Designing a minibinder against a tail fiber protein

The target is a tail fiber protein, or possibly a single domain of one.

Target sequence: MSLNLTQLGYRKLHSHVATVLHSGTHQIVFQKKNGDIRVIQGTLDPGVLAQKLGDAFDETSVRVIDESVKTSLPVYDVELNDWRSFSLDNVIGIDGININTLLKHAQINLEEE

The binder has 72 residues and starts from this sequence: SISDKELIKLLKILNPNFVAINLGRYIGGDGDEPLPKVSTEEGQKRFVKLFKKLSKKDQEDFLRNAREYLAQ

Co-folded model of the target and the binder:
Amino acid sequence: MSLNLTQLGYRKLHSHVATVLHSGTHQIVFQKKNGDIRVIQGTLDPGVLAQKLGDAFDETSVRVIDESVKTSLPVYDVELNDWRSFSLDNVIGIDGININTLLKHAQINLEEE
Amino acid sequence: SISDKELIKLLKILNPNFVAINLGRYIGGDGDEPLPKVSTEEGQKRFVKLFKKLSKKDQEDFLRNAREYLAQ
């Protein structure tokens, strides 16, 4: 389901979620296209990635460089040991914090957009 | 625009983790499928297919990021 945020709203949410994932490993809950629930233990933490990937990891690889609006993020699945990607529109929650609360944490005011 | 052949040549010299991370900024989803593992030929073919679905702007952004990464 789409969150229907403004460009600014998506940028703020993207930045907030990326920041959260850069520090430790987190439980991310998604709604799949078929309606089922998917749970990932995911990270973008350079320290965790360096430990998991060793010499194959370059911390500049997780640097966010983008001037366009993004609704997607990569994440390393520490249980399956591979890279995944997800749309912010599919996120139900992170670490038990539901999407509506994450929006408040990202300082998104939908009425001002 | 970049040909499939030139794109594959670039993939062969890029760090596979860099490729996955930077493609994942443009590819959405629900986390159910892994991003392409471009250390393999099948991963390279899958990458090319996904890359061609990106907008021209996103393709140009990816290639610029790849050039900057290789220049460091």

The site combines strands, short helices and loops. Target residues S61, V62, P74 and W83 lie under the binder's second helix, while a binder loop follows the target strand from D82 to S87 and passes target K32 and R38. All structures and effects here are computed, and none is confirmed by experiment. Each mutant is made from the best design so far, called the parent, and every change is in the binder.

We begin with I to P at position 21 and D to Y at position 58. The helical I21 rests on target S61, V62, P74 and W83, while binder D58 has no steady partner. If this pair is tested, it is predicted to come out ahead of the parent. P21 keeps target P74 and W83, Y58 reaches target V69, and binder N17 settles against target L53. The new nonpolar contacts may explain the gain, though we cannot divide the credit. This mutant becomes the parent.

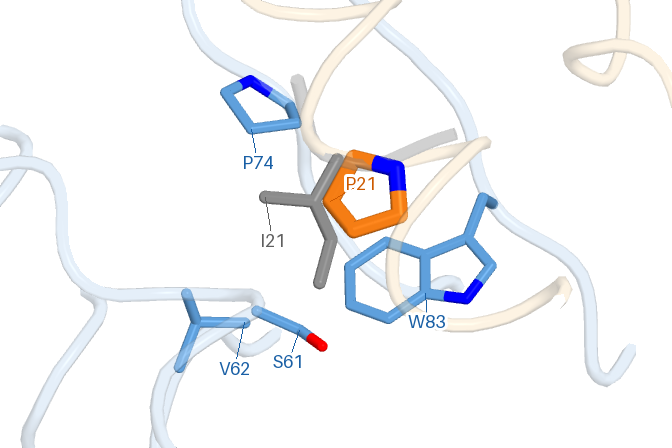
I to P at position 21 beside target S61, V62, P74 and W83, with the old side chain gray, the new one orange and target residues blue. Here and below, any dashes link polar atoms that lie close in one sampled model; a bond that most other predictions lack is treated as absent in the text.

Next come P to L at position 21 and G to L at position 29. P21 touches target P74 and W83, and the G29 backbone hydrogen bonds to target S87 and N90. Within the binder, these changes decrease the predicted affinity for the target. L21 adds target V62, but the L29 backbone bonds to target S85 instead. The altered loop pairing may cost more than the added packing returns.

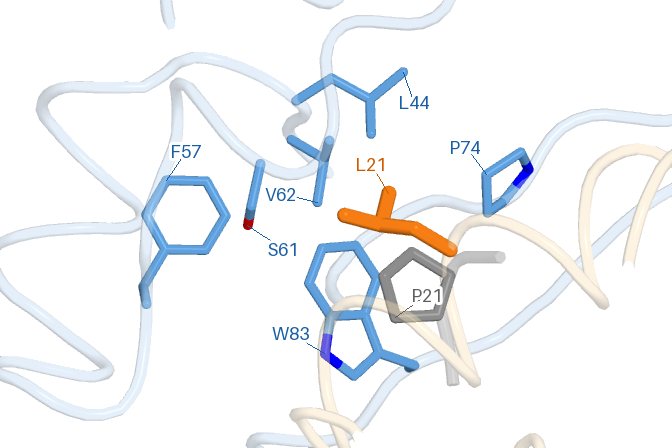
P to L at position 21, near target V62, P74 and W83.

Now take D to M at position 32 and K to N at position 57. D32 forms salt bridges with target K32 and R38, and K57 hydrogen bonds to target S68. Under these changes, the modelled affinity moves downward. M32 lies against target R38 but has no charge to pair with it, and N57 finds no steady partner. Either lost polar interaction could be responsible.

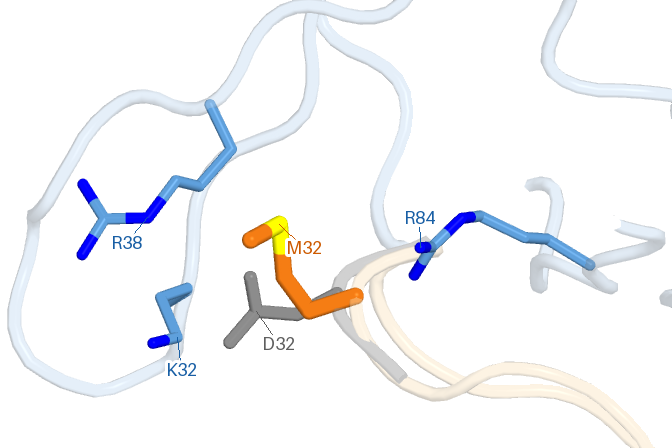
D to M at position 32, near target K32, R38 and R84.

Consider P to I at position 21 with G to P at position 28. P21 sits on target P74 and W83, and the G28 backbone bonds to target S85. Here the pair sharply lowers predicted binding. I21 touches only target W83, while P28 presses on target S72, F86 and S87 without the backbone bond. Proline lacks an amide hydrogen and restricts the chain, which probably suits this loop poorly.

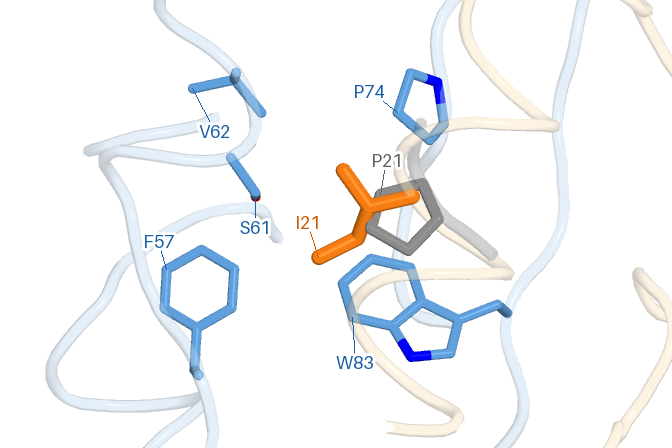
P to I at position 21, near target S61, V62, P74 and W83.

The next mutant has Y to E at position 26 and D to E at position 30. Y26 ends the second helix against target V69, and D30 lies in the loop against target K32 and N90. If tested, it is expected to fall far behind the parent. The binder shifts its pose, with E26 forming a salt bridge to target K70 and E30 turning to target K33. The new charge pair apparently cannot make up for the lost ring and disturbed pose.

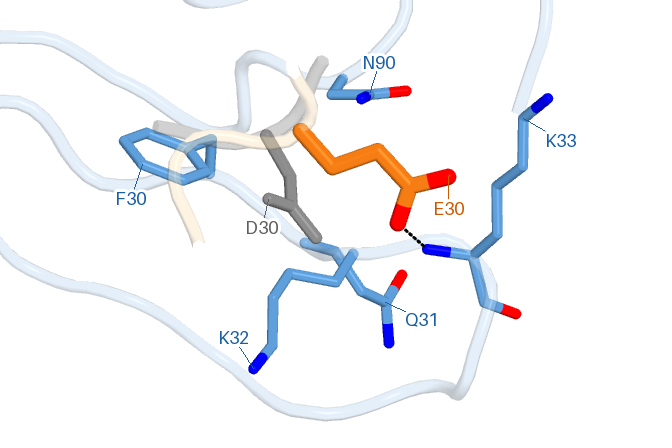
D to E at position 30, near target K32, K33 and N90.

Now D to E at position 30 is paired with P to K at position 21. The old residues touch target K32 and N90, and target P74 and W83, respectively. These changes leave the binder's predicted affinity about the same. K21 keeps both partners and adds a salt bridge to target E59, while E30 bonds to the backbone of target K33. Since E30 is tolerable here, E26 looks the likelier cause of the previous drop. The parent stays.

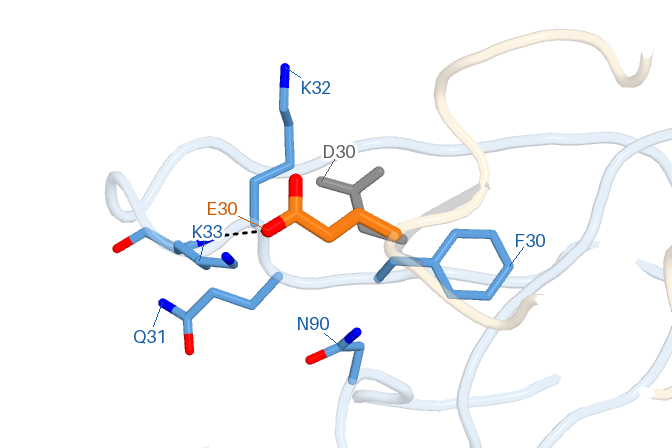
D to E at position 30, beside target F30, Q31, K32, K33 and N90.

We turn to P to I at position 21 with G to A at position 29. P21 contacts target P74 and W83, and G29 bonds to target S87 and N90. Under this pair, computed affinity moves steeply downward. I21 regains target S61 and V62, but A29 only grazes the target and loses glycine's hydrogen bonds. Even a methyl group may be too much at this point in the loop.

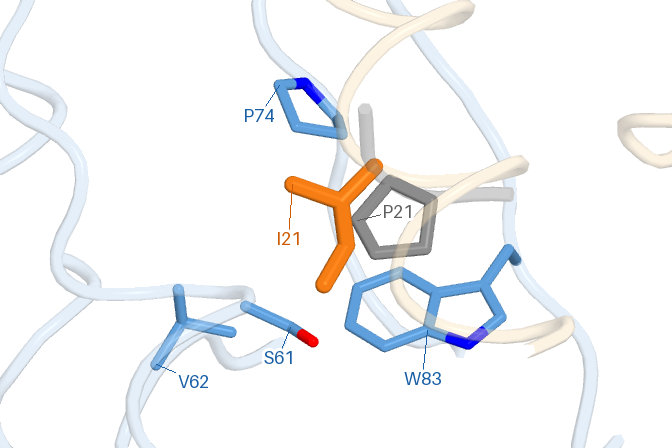
P to I at position 21, with target S61, V62, P74 and W83.

Another mutant combines G to R at position 24 and D to E at position 30. The helical G24 just brushes target S72, L73, P74 and S85, while D30 touches target K32 and N90. Here predicted binding drops greatly. The binder cannot be placed with confidence, so there are no new contacts to interpret. As E30 was tolerated once, a reasonable guess is that arginine does not fit where the helix passes close to the target.

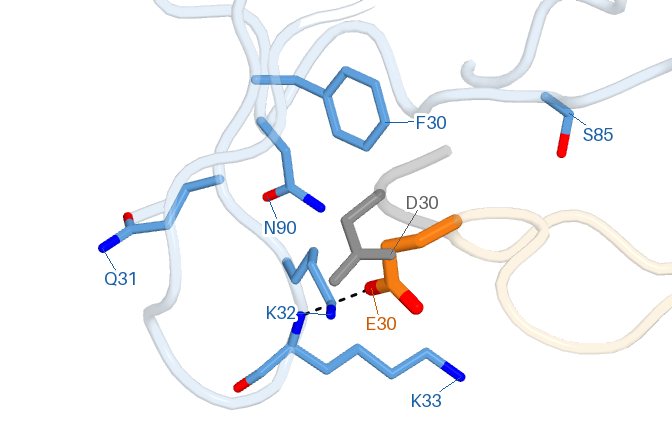
D to E at position 30, near target K32, K33, S85 and N90.

Staying on that helix, we have F to L at position 18 and R to Y at position 25. F18 rests on target S61, and R25 bonds to the backbone of target R63 and pairs with target E67. If this mutant is tested, it is predicted to trail the parent. L18 keeps its contact, while Y25 lies on target H14, V62, L73 and P74. That packing may be a poor exchange for arginine's polar bonds, and binder N17 also loses its bond to target W83.

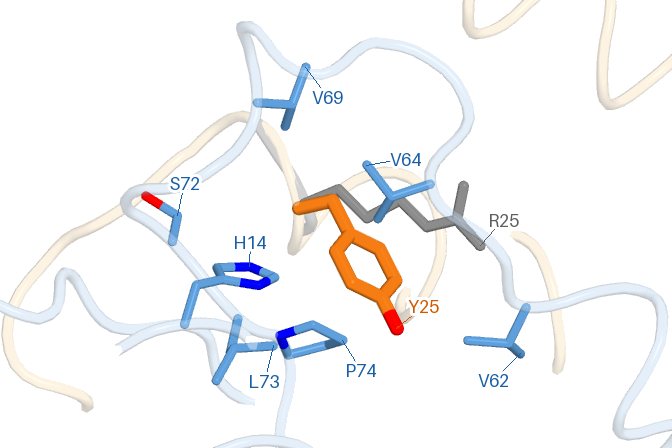
R to Y at position 25, near target H14, V62, L73 and P74.

Next are N to D at position 15 and D to W at position 30, both in loops. N15 bonds to the backbone of target A56, and D30 touches target K32 and N90. Within the binder, these changes increase the predicted affinity. D15 has no steady partner, but W30 spreads over target F30, K32, K33 and N90 and bonds to the backbone of target Q31. A broad ring plausibly suits the phenylalanine and the lysines' hydrocarbon stems, although neither change is tested alone. This mutant becomes the parent.

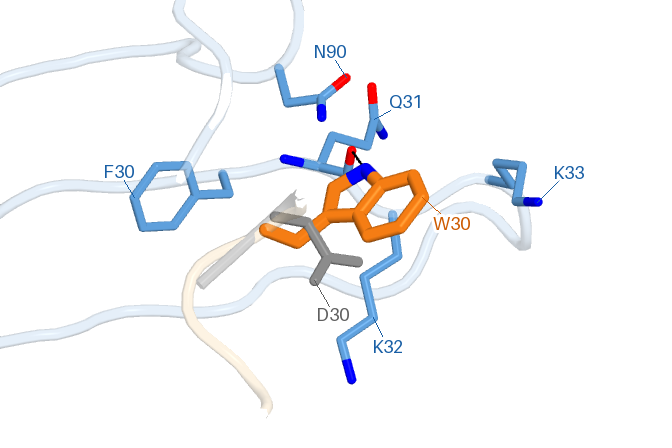
D to W at position 30, among target F30, Q31, K32, K33 and N90.

Now consider N to D at position 17 and P to V at position 21. In this parent, N17 lies on target L53 and F57 and bonds to target W83, while P21 touches target V62, P74 and W83. Under these changes, modelled affinity moves downward. V21 keeps the same partners, and D17 keeps the hydrogen bond but loses the packing. A charge may be unwelcome beside these nonpolar residues.

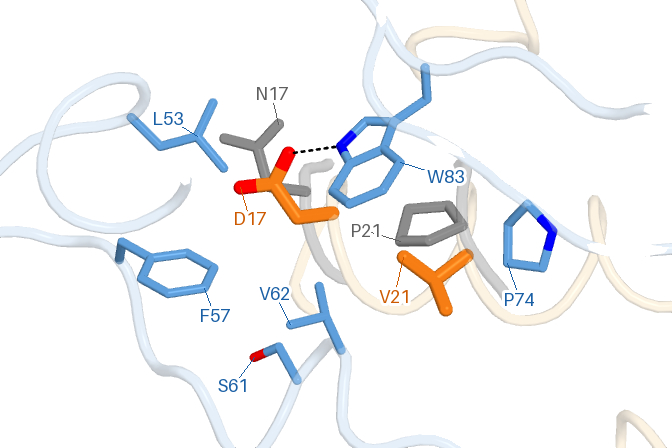
P to V at position 21 and N to D at position 17, near target L53, F57, V62, P74 and W83.

We next pair N to S at position 17 with E to Q at position 33. N17 engages target L53, F57 and W83, whereas E33 hardly meets target W83 and R84. Here the pair lowers predicted binding by a wide margin. Q33 remains peripheral, and S17 trades asparagine's contacts for a bond to the backbone of target A56. Serine is probably too short to do the same job.

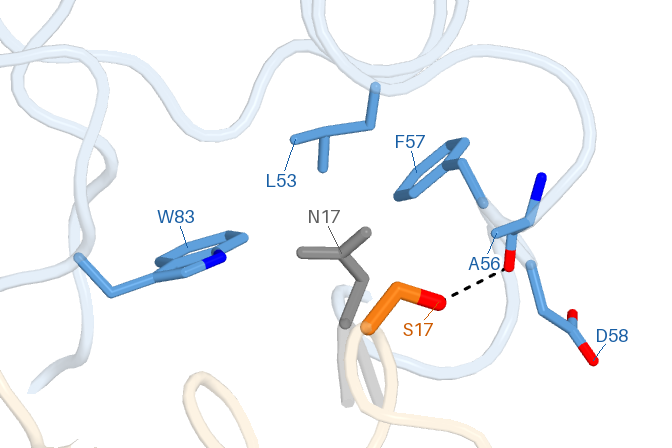
N to S at position 17, near target L53, A56, F57 and W83.

Then come N to Y at position 17 and G to D at position 31. N17 has the partners just described, and the G31 backbone bonds to target R38 and S85. If tested, this mutant is expected to finish far behind the parent. Y17 covers target L53, A56 and F57 but does not bond to W83. D31 loses glycine's bonds, and binder G28 and G29 lose theirs too, suggesting that a side chain here unseats the loop.

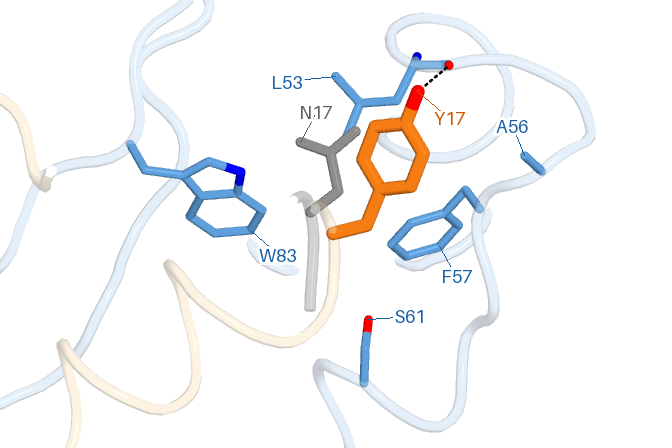
N to Y at position 17, near target L53, A56, F57 and W83.

Take P to I at position 21 with P to Q at position 34. P21 touches target V62, P74 and W83, and P34, in the loop, rests on target D82 and R84. These changes greatly decrease the binder's predicted affinity. I21 adds target S61, while Q34 bonds to target D82 but leaves R84. The contacts hardly explain so large a loss, though proline's rigidity may matter at either position.

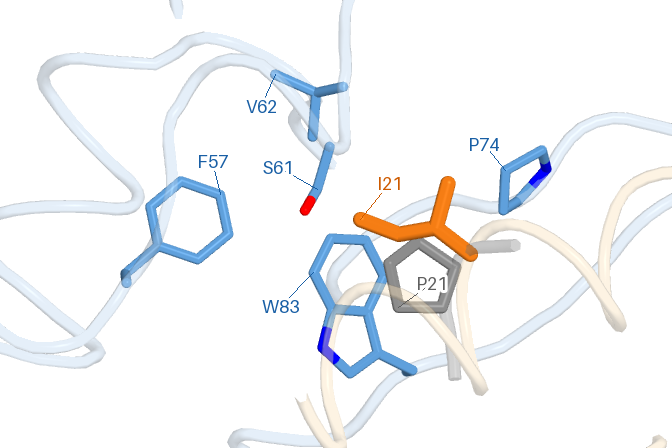
P to I at position 21, beside target F57, S61, V62, P74 and W83.

Now we have R to M at position 25 and P to W at position 34. R25 bonds to the backbone of target R63, touches target I65 and sits near the like charge of target K70. P34 lies on target D82 and R84. Under this pair, computed affinity falls steeply. No reliable pose emerges, so we can only suspect the loss of arginine's bond or of proline's compact shape.

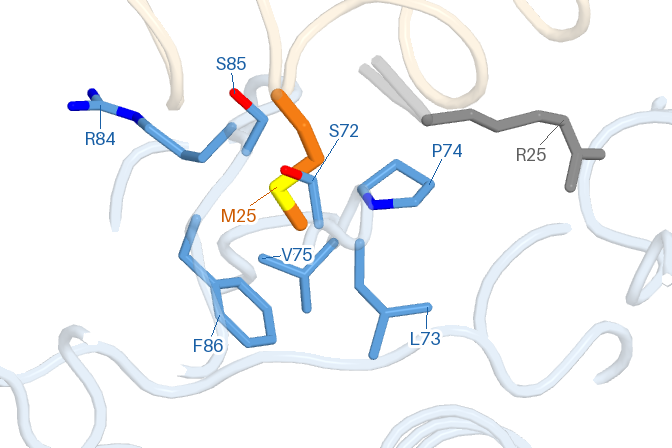
R to M at position 25, laid onto the parent's pose, near target S72, L73, P74 and S85.

The following mutant carries P to A at position 21 and P to E at position 34. The prolines contact target V62, P74 and W83, and target D82 and R84, respectively. Here predicted binding is much lower. A21 loses target V62, and E34 pairs with target R84 but sits near the negative target D82. Binder G29 also loses its bonds, so repulsion and a loosened loop may both contribute.

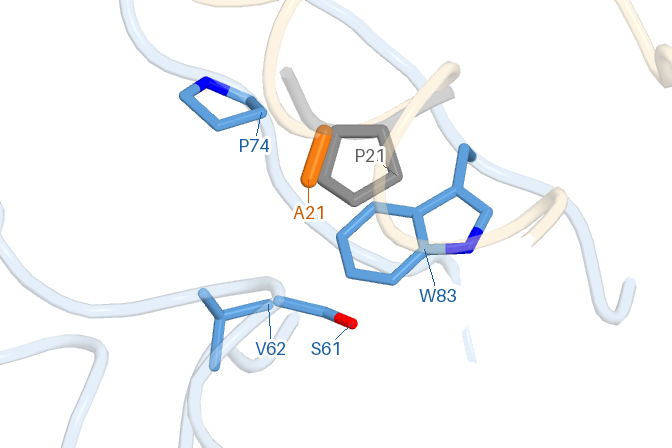
P to A at position 21, near target S61, V62, P74 and W83.

Consider D to Y at position 32 and Y to H at position 69. D32 touches target R38 and forms a salt bridge with target K32, while Y69, in the fourth helix, rests on target D58. If tested, the pair is predicted to land far behind the parent. H69 adds a bond to its partner, and Y32 reaches target F30, I40, D77 and R84. However, the salt bridge and the bonds from binder G28 and G29 disappear, which likely outweighs the additions.

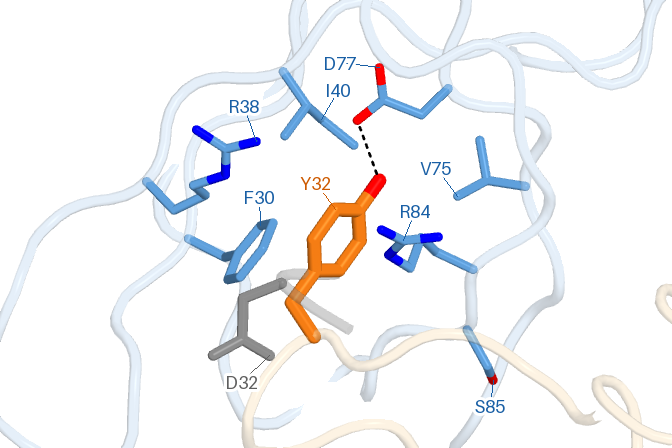
D to Y at position 32, near target F30, I40, D77 and R84.

We also have G to Y at position 29 and N to S at position 65. G29 bonds to target S87 and N90, and N65 barely reaches target I65. Within the binder, these changes strongly decrease the predicted affinity. Neither new residue holds a steady contact. As with leucine and alanine, a side chain at position 29 seems to prevent the pairing that glycine allows.

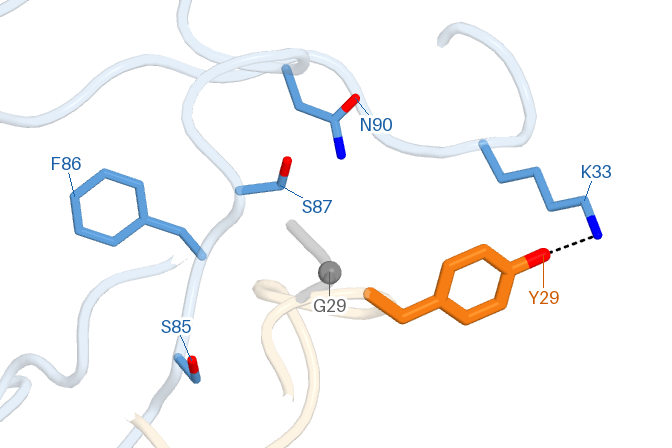
G to Y at position 29, near target S85, F86, S87 and N90.

The best design overall therefore carries N to D at position 15, I to P at position 21, D to W at position 30 and D to Y at position 58. It has a confidently modelled interface and is predicted to bind far better than the starting design.

Final sequence: SISDKELIKLLKILDPNFVAPNLGRYIGGWGDEPLPKVSTEEGQKRFVKLFKKLSKKYQEDFLRNAREYLAQ

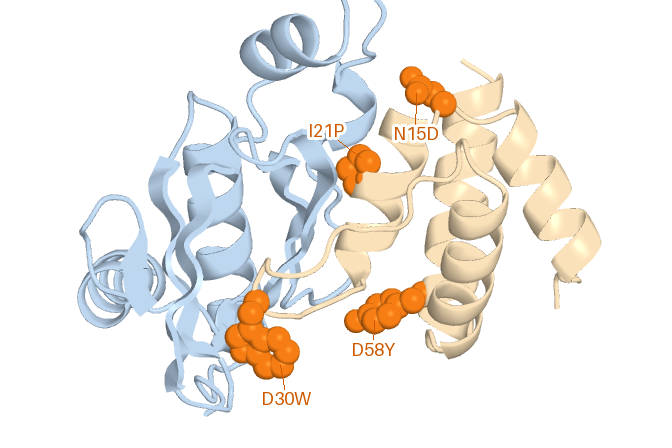
The final complex, with the target pale blue, the binder pale orange and side chains that differ from the start as orange spheres.

The predictions favor a binder loop that pairs its backbone with the target strand from W83 to S87. That loop does best with glycine at positions 28, 29 and 31, a broad aromatic at 30 against target F30, K32 and K33, aspartate at 32 beside target K32 and R38, and proline at 34. L35 continues the pairing at target W83.

On the second helix, they favor asparagine at 17 to both pack and hydrogen bond, proline at 21 over target P74 and W83 (lysine appears tolerable), glycine at 24, arginine at 25 and tyrosine at 26. Tyrosine at 58 is also retained. Because changes always come in pairs, each preference is an inference. The things to avoid are side chains in place of these glycines, the loss of P34 or of the charge at 32, and extra packing that comes at the cost of the loop's backbone hydrogen bonds.